The starting design is a 71-residue minibinder set against the arginine repressor from Bifidobacteriaceae.

Target sequence: MNEGIPTTRAARLRIVERLITHNIIESQQQLVHLLAREGIQVTQATLSRDLDDLKASKVRLPSGVFAYSVASDDQHAAVGPHYIDDVMAEKVRQRIEQQLAKVISGLITEVVCAQNLVVIHTPPGAAQYVASAIDKQPLDNVAGTIAGDDTVMMITTDNEAAEEKMDWLVSIASDAR

Starting design: MYVRFPRLSREKVRELLRAFYEFVEEHEEITNVNISVYPDGDRLALYINVFDELSPEVERELMRLFVRIMQ

In silico complex, binder last:
């Protein structure tokens, strides 16, 4: 019995691009597993060709992580991380923040602060997407991020940092409305 | 489940991984995991992805485990 959904190459490429844009994916094996969970079965050889077609490469994100990225108008495509000087860094930061506002508009249903934790609630299945978008920001005083199915836990270095991050998220979500 | 901890000492990475492996030993449903450790300046970044579908109870328990160590 076929457990996967039949997918054209074009449809598969769009899903691959969405996954690497909205998740931190550091290996092709991770991407194969993630695609399989969405009902799409590919070999690593096929995926390697797909990544080449998308012009995806491992890049250092603003968070310091090396992960797959693709060029696009709504990403680092026009600027790219390797272009960054002081002026371009500010323009990239502004574009990333605008993209964050688009992503989290309507997806963050509640944000609460408990000590040095920022608890972010989302609809089912959206937490990892929201966490990935937040992790693209160059946030200071964040010790880490955990995303389940409908909850993101942001751990900060102290209680004041948690309140600042909560206020920042509320501000971004309000501006996008 | 997705976990990201930047700028960790080697000792903190070992603490987190020990706790995670002990948790996995108690939860047979966790079989599809990726763990990555990368340089992050003079420190390390730890990434854990659990691809298995976890019950809400198990998911919350694992989230609390990580929060406890990092808090």

The binder's first strand pairs with a target strand through backbone hydrogen bonds to Thr145 and Ala147. Its second helix lies alongside, covering a hydrophobic patch that includes target Leu117, Ile146, Met153 and Ile155. Farther off, binder Phe51 rests on a target helix at His33. All structures and outcomes here come from computer prediction, not from experiments.

## Trial 1: Val3Ile/Phe5Asp

Both mutations fall in the binder's first strand, where Val3 touches target Ile146 and Phe5 lies against Gly144, Ile146 and Ile155. Predicted affinity falls sharply, and the variant has no reliable placement. Putting a charge on a hydrophobic patch is the likely cost, though the two mutations cannot be separated.

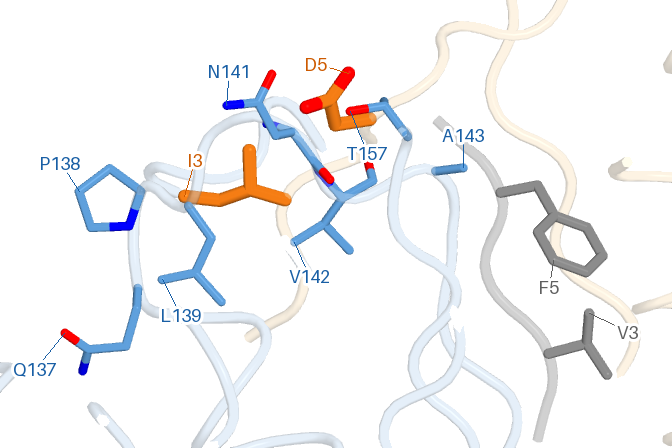
Val3Ile/Phe5Asp overlaid on the parent's pose near target Val142 and Ala143, with old side chains gray, new ones orange and target residues blue. The close-ups each come from a single predicted structure, whose polar contacts are dashed; the text follows the consensus of the predictions, so the two can differ.

## Trial 2: Glu53Trp/Met63Glu

Binder Glu53, in a loop, has no lasting target contact, while Met63 on the second helix meets target Ile146, Thr151 and Met153. Computed binding goes far down, leaving no trustworthy arrangement. Burying glutamate in place of methionine is probably costly, but the tryptophan may contribute.

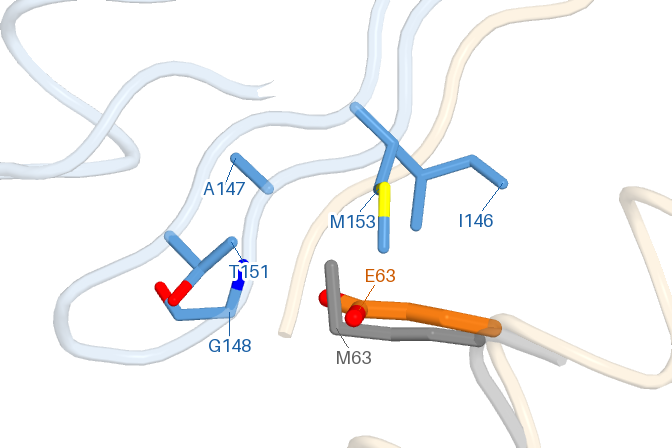
Met63Glu overlaid on the parent's pose beside target Ile146, Thr151 and Met153.

## Trial 3: Tyr2Ser

Binder Tyr2 leans on target Gln128, Ala131 and Ala147, and hydrogen-bonds to Asp135. With serine, predicted affinity is much lower and the docking becomes uncertain. Serine keeps a hydroxyl, but presumably cannot fill the ring's space or reach Asp135.

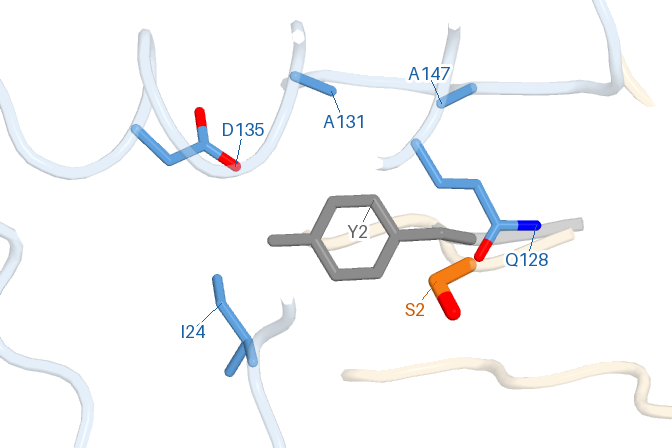
Tyr2Ser overlaid on the parent's pose among target Gln128, Ala131, Asp135 and Ala147.

## Trial 4: Tyr38Glu

Tyr38, on the binder's second strand, makes no consistent contact with the target. The glutamate variant ranks far lower and finds no dependable position. The contacts do not explain this, though glutamate generally suits a strand less well than tyrosine.

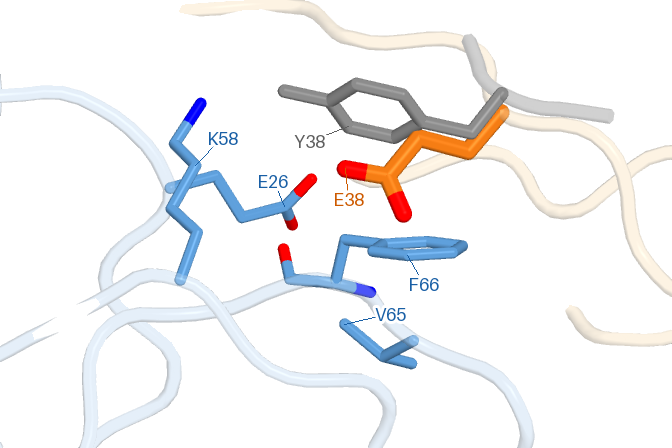
Tyr38Glu overlaid on the parent's pose near target Glu26, Lys58, Val65 and Phe66.

## Trial 5: Tyr21Ala/Val50Ile

Neither Tyr21, in the binder's first helix, nor Val50, in its third strand, regularly touches the target. Predicted affinity rises, and the pair enters the parent sequence.

The new side chains also stay off the interface. Elsewhere, binder Met63 trades target Met153 for Ala147, Tyr2 settles against Asp135, Met1 leaves Ile146, and Glu59 no longer sits near the like-charged Asp150. A small adjustment of the fold may be responsible, but neither mutation can be credited alone.

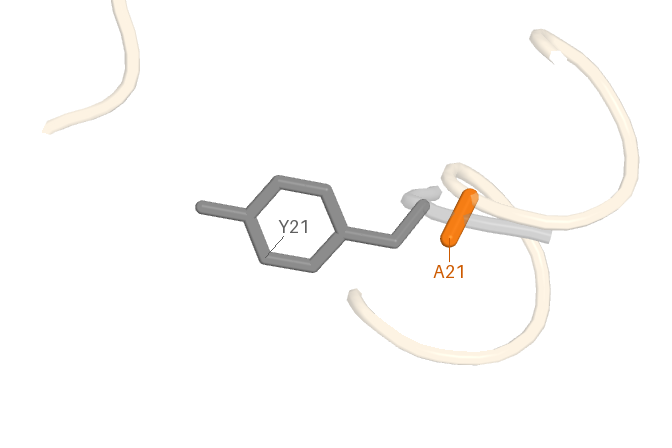
Tyr21Ala, with no target residue close enough to draw.

## Trial 6: Arg4Gln

In the new parent sequence, binder Arg4 lies against target Asp135 and forms a salt bridge with it, while its backbone pairs with Thr145. Glutamine is predicted to weaken binding. The backbone bond survives but the Asp135 contacts go, suggesting that a neutral amide cannot replace the positive charge.

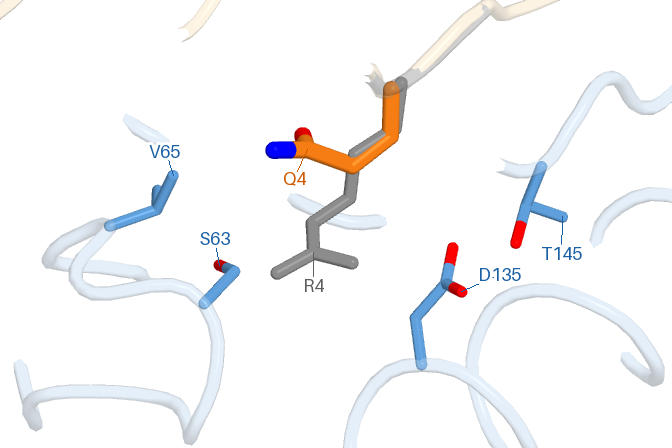
Arg4Gln with target Asp135 and Thr145.

## Trial 7: Tyr2Ser

This mutation returns in the updated parent sequence, where binder Tyr2 lines target Gln128, Ala131, Asp135 and Ala147. Again computed binding drops steeply, with no settled complex. Matching results in both backgrounds suggest that the tyrosine side chain anchors this end of the strand.

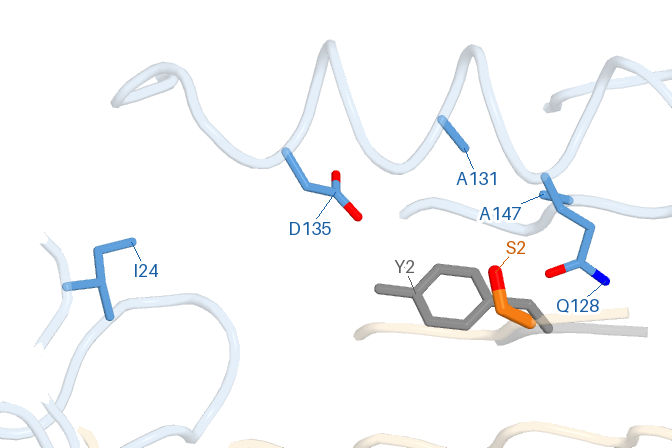
Tyr2Ser beside target Gln128, Ala131, Asp135 and Ala147.

## Trial 8: Asn32Asp

From a binder loop, Asn32 hydrogen-bonds to target His33. Predicted affinity is about the same with aspartate, so the parent sequence stays. The new side chain forms a salt bridge with target Arg37 instead, apparently an even exchange of polar contacts.

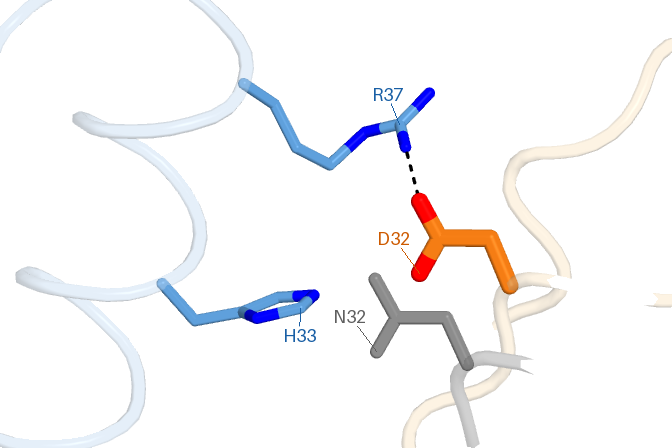
Asn32Asp with target His33 and Arg37.

## Trial 9: Arg7Glu

Binder Arg7 sits in the loop after the first strand, without a stable target partner. Reversing its charge is predicted to weaken binding greatly, and no convincing docked structure emerges. Longer-range electrostatics or loop shape could matter, but the contacts offer no explanation.

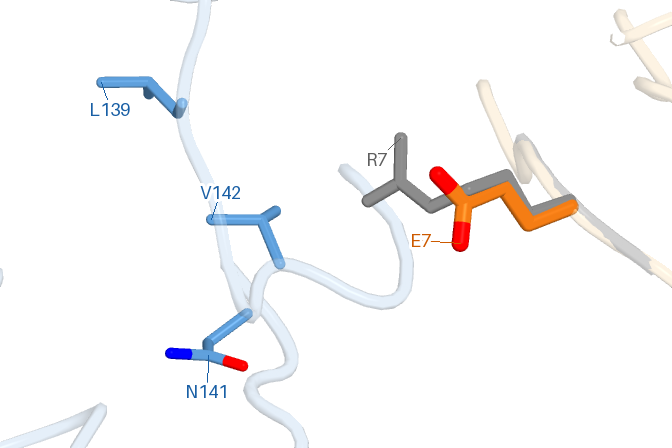
Arg7Glu overlaid on the parent's pose near target Leu139, Asn141 and Val142.

## Trial 10: Tyr47Phe

Tyr47, on the binder's third strand, rests against target Glu26. Removing its hydroxyl leaves computed binding essentially level, and the mutation is not kept. Phenylalanine touches target Gln30 instead, and binder Asn32 loses its bond to His33. The hydroxyl seems dispensable.

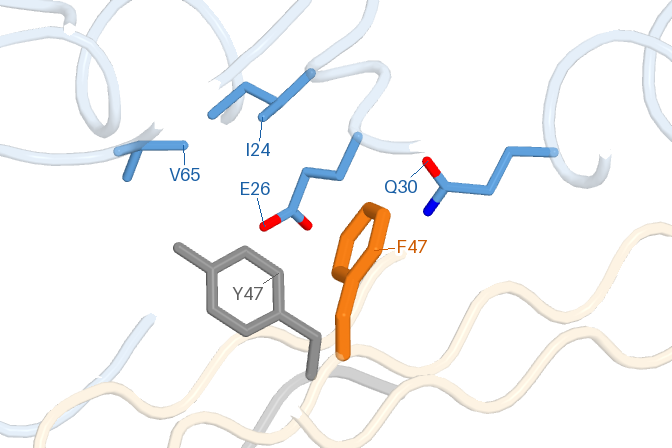
Tyr47Phe with target Glu26 and Gln30.

## Trial 11: Pro6Trp

Pro6 ends the binder's first strand and touches target Ala143. The tryptophan variant ranks higher and becomes the parent sequence.

Trp6 spreads over target Val65, Ala143 and Gly144, and adds a backbone hydrogen bond with Ala143. Proline has no backbone NH to donate, so replacing it plausibly extends the strand pairing, while the large ring covers more surface.

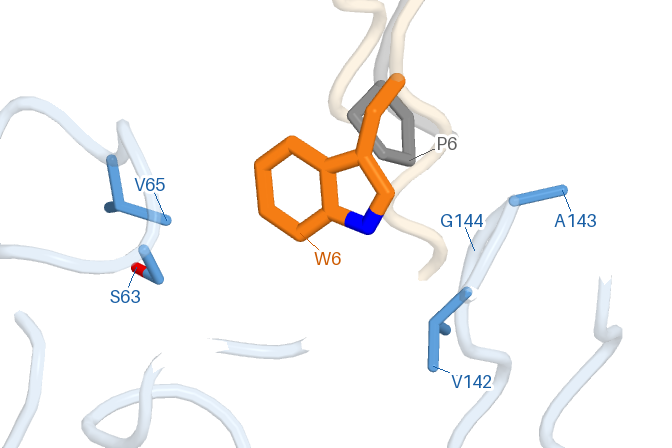
Pro6Trp with target Val65, Ala143 and Gly144.

## Trial 12: Phe5Asn/Phe51Leu

Binder Phe5 covers target Gly144, Ile146 and Ile155, and Phe51 now meets Gln29, Gln30 and His33. Predicted affinity is far lower, with no clear placement. Polar asparagine probably suits the isoleucines poorly, although losing the ring at position 51 could also matter.

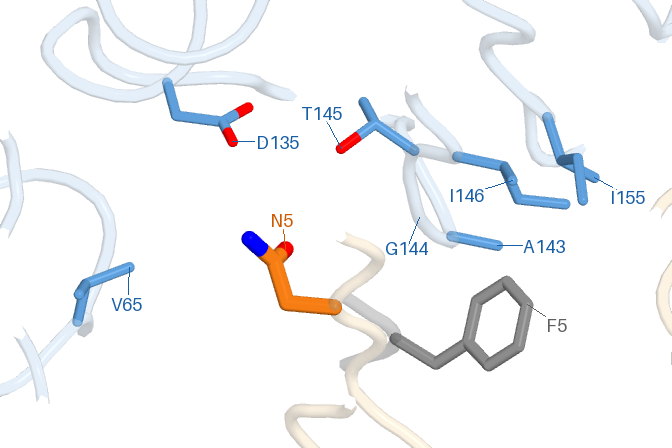
Phe5Asn overlaid on the parent's pose near target Gly144, Ile146 and Ile155.

## Trial 13: Phe5Trp

Binder Phe5, on that same patch, now changes alone to a larger aromatic. Computed binding goes down by a wide margin.

Trp5 keeps the old contacts and adds target Ala143, but binder Met70 loses Ile155 and Glu59 stops packing against Asp149. The bigger ring may nudge the second helix away. Together with the aspartate and asparagine variants, this suggests a site selective for both size and hydrophobicity.

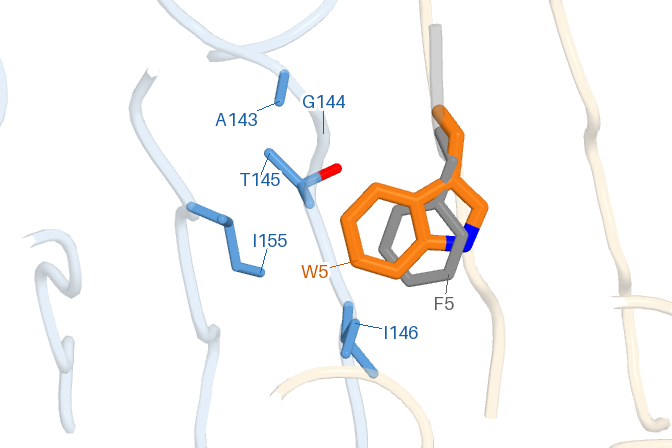
Phe5Trp with target Ala143, Gly144, Ile146 and Ile155.

## Trial 14: Val3Ala

Binder Val3 sits against target Ile146. Trimming it to alanine is predicted to strengthen binding, and the mutation joins the parent sequence.

Ala3 still touches Ile146, and binder Phe66 regains contact with that residue, while Phe5 slips off Gly144. A smaller side chain may let the helix settle closer. The earlier isoleucine variant fits this reading, but its accompanying Phe5Asp prevents a clean comparison.

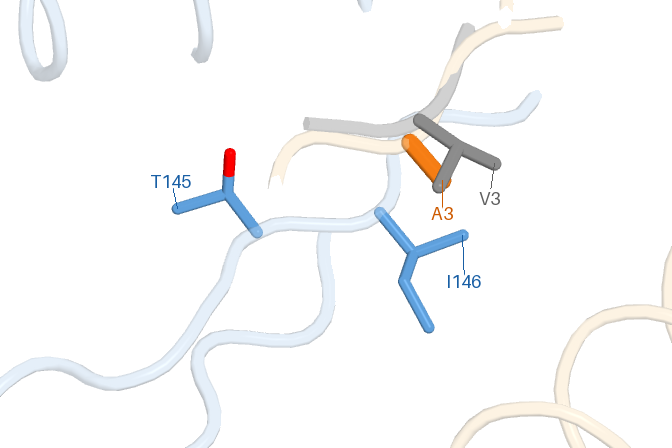
Val3Ala with target Thr145 and Ile146.

## Trial 15: Tyr2Trp/Phe51Asn

Binder Tyr2 now hydrogen-bonds to target Asp135 and the Ser132 backbone, besides lying on Gln128, Ala131 and Ala147. Phe51 touches target Gln30 and His33. Predicted affinity falls heavily, and the binder's position becomes uncertain. Tryptophan lacks tyrosine's hydroxyl and asparagine lacks phenylalanine's ring, so either or both could be responsible.

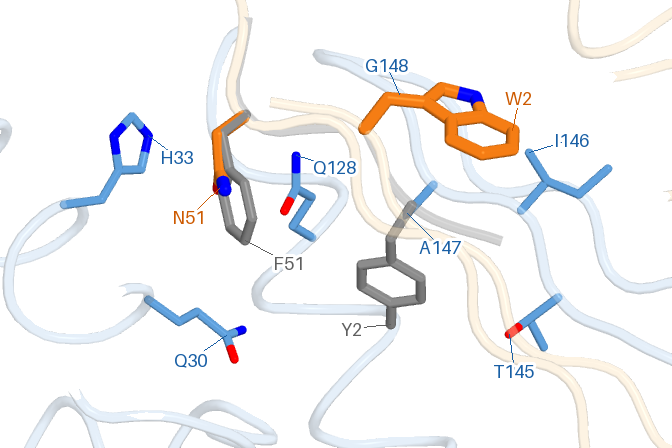
Tyr2Trp/Phe51Asn overlaid on the parent's pose near target Gln30, His33, Gln128 and Ala147.

## What the target wants

The best design comes from trial 14 and carries Val3Ala/Pro6Trp/Tyr21Ala/Val50Ile. It ranks far higher than the start, with a confidently predicted interface.

Final design: MYARFWRLSREKVRELLRAFAEFVEEHEEITNVNISVYPDGDRLALYINIFDELSPEVERELMRLFVRIMQ

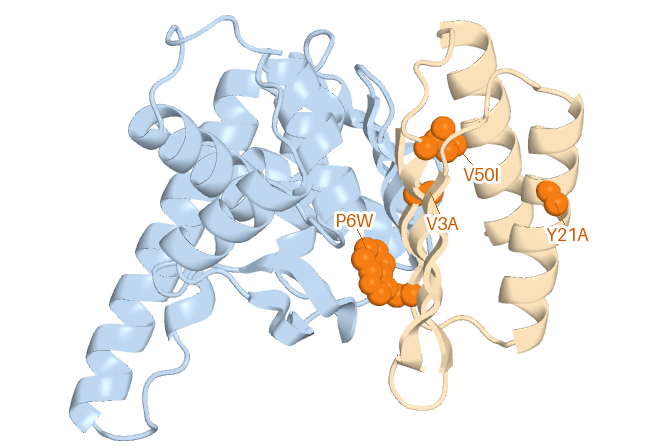
The final complex, with the target pale blue, the binder pale orange and side chains that differ from the start as orange spheres.

The predictions favor a binder strand that pairs with target Ala143, Thr145 and Ala147. Along it, they favor tyrosine at position 2 and a positive charge at 4, both reaching target Asp135. Position 3 does best small and position 5 as phenylalanine, both against target Ile146. At 6, tryptophan supplies a broad ring and a backbone NH.

Beside the strand, binder Met63, Phe66, Val67 and Met70 cover the target's hydrophobic patch, and Phe51 rests on Gln30 and His33. Keeping these nonpolar looks sensible, though only 63 and 51 are varied, and never alone. The Ala21/Ile50 pair helps indirectly, while positions 32 and 47 tolerate conservative swaps.

The predictions argue against shrinking Tyr2, neutralizing Arg4, enlarging Phe5 and, less cleanly, putting polar groups on the hydrophobic patch. They also disfavor glutamate at binder positions 7 and 38, so a residue without steady target contacts is not necessarily free to change.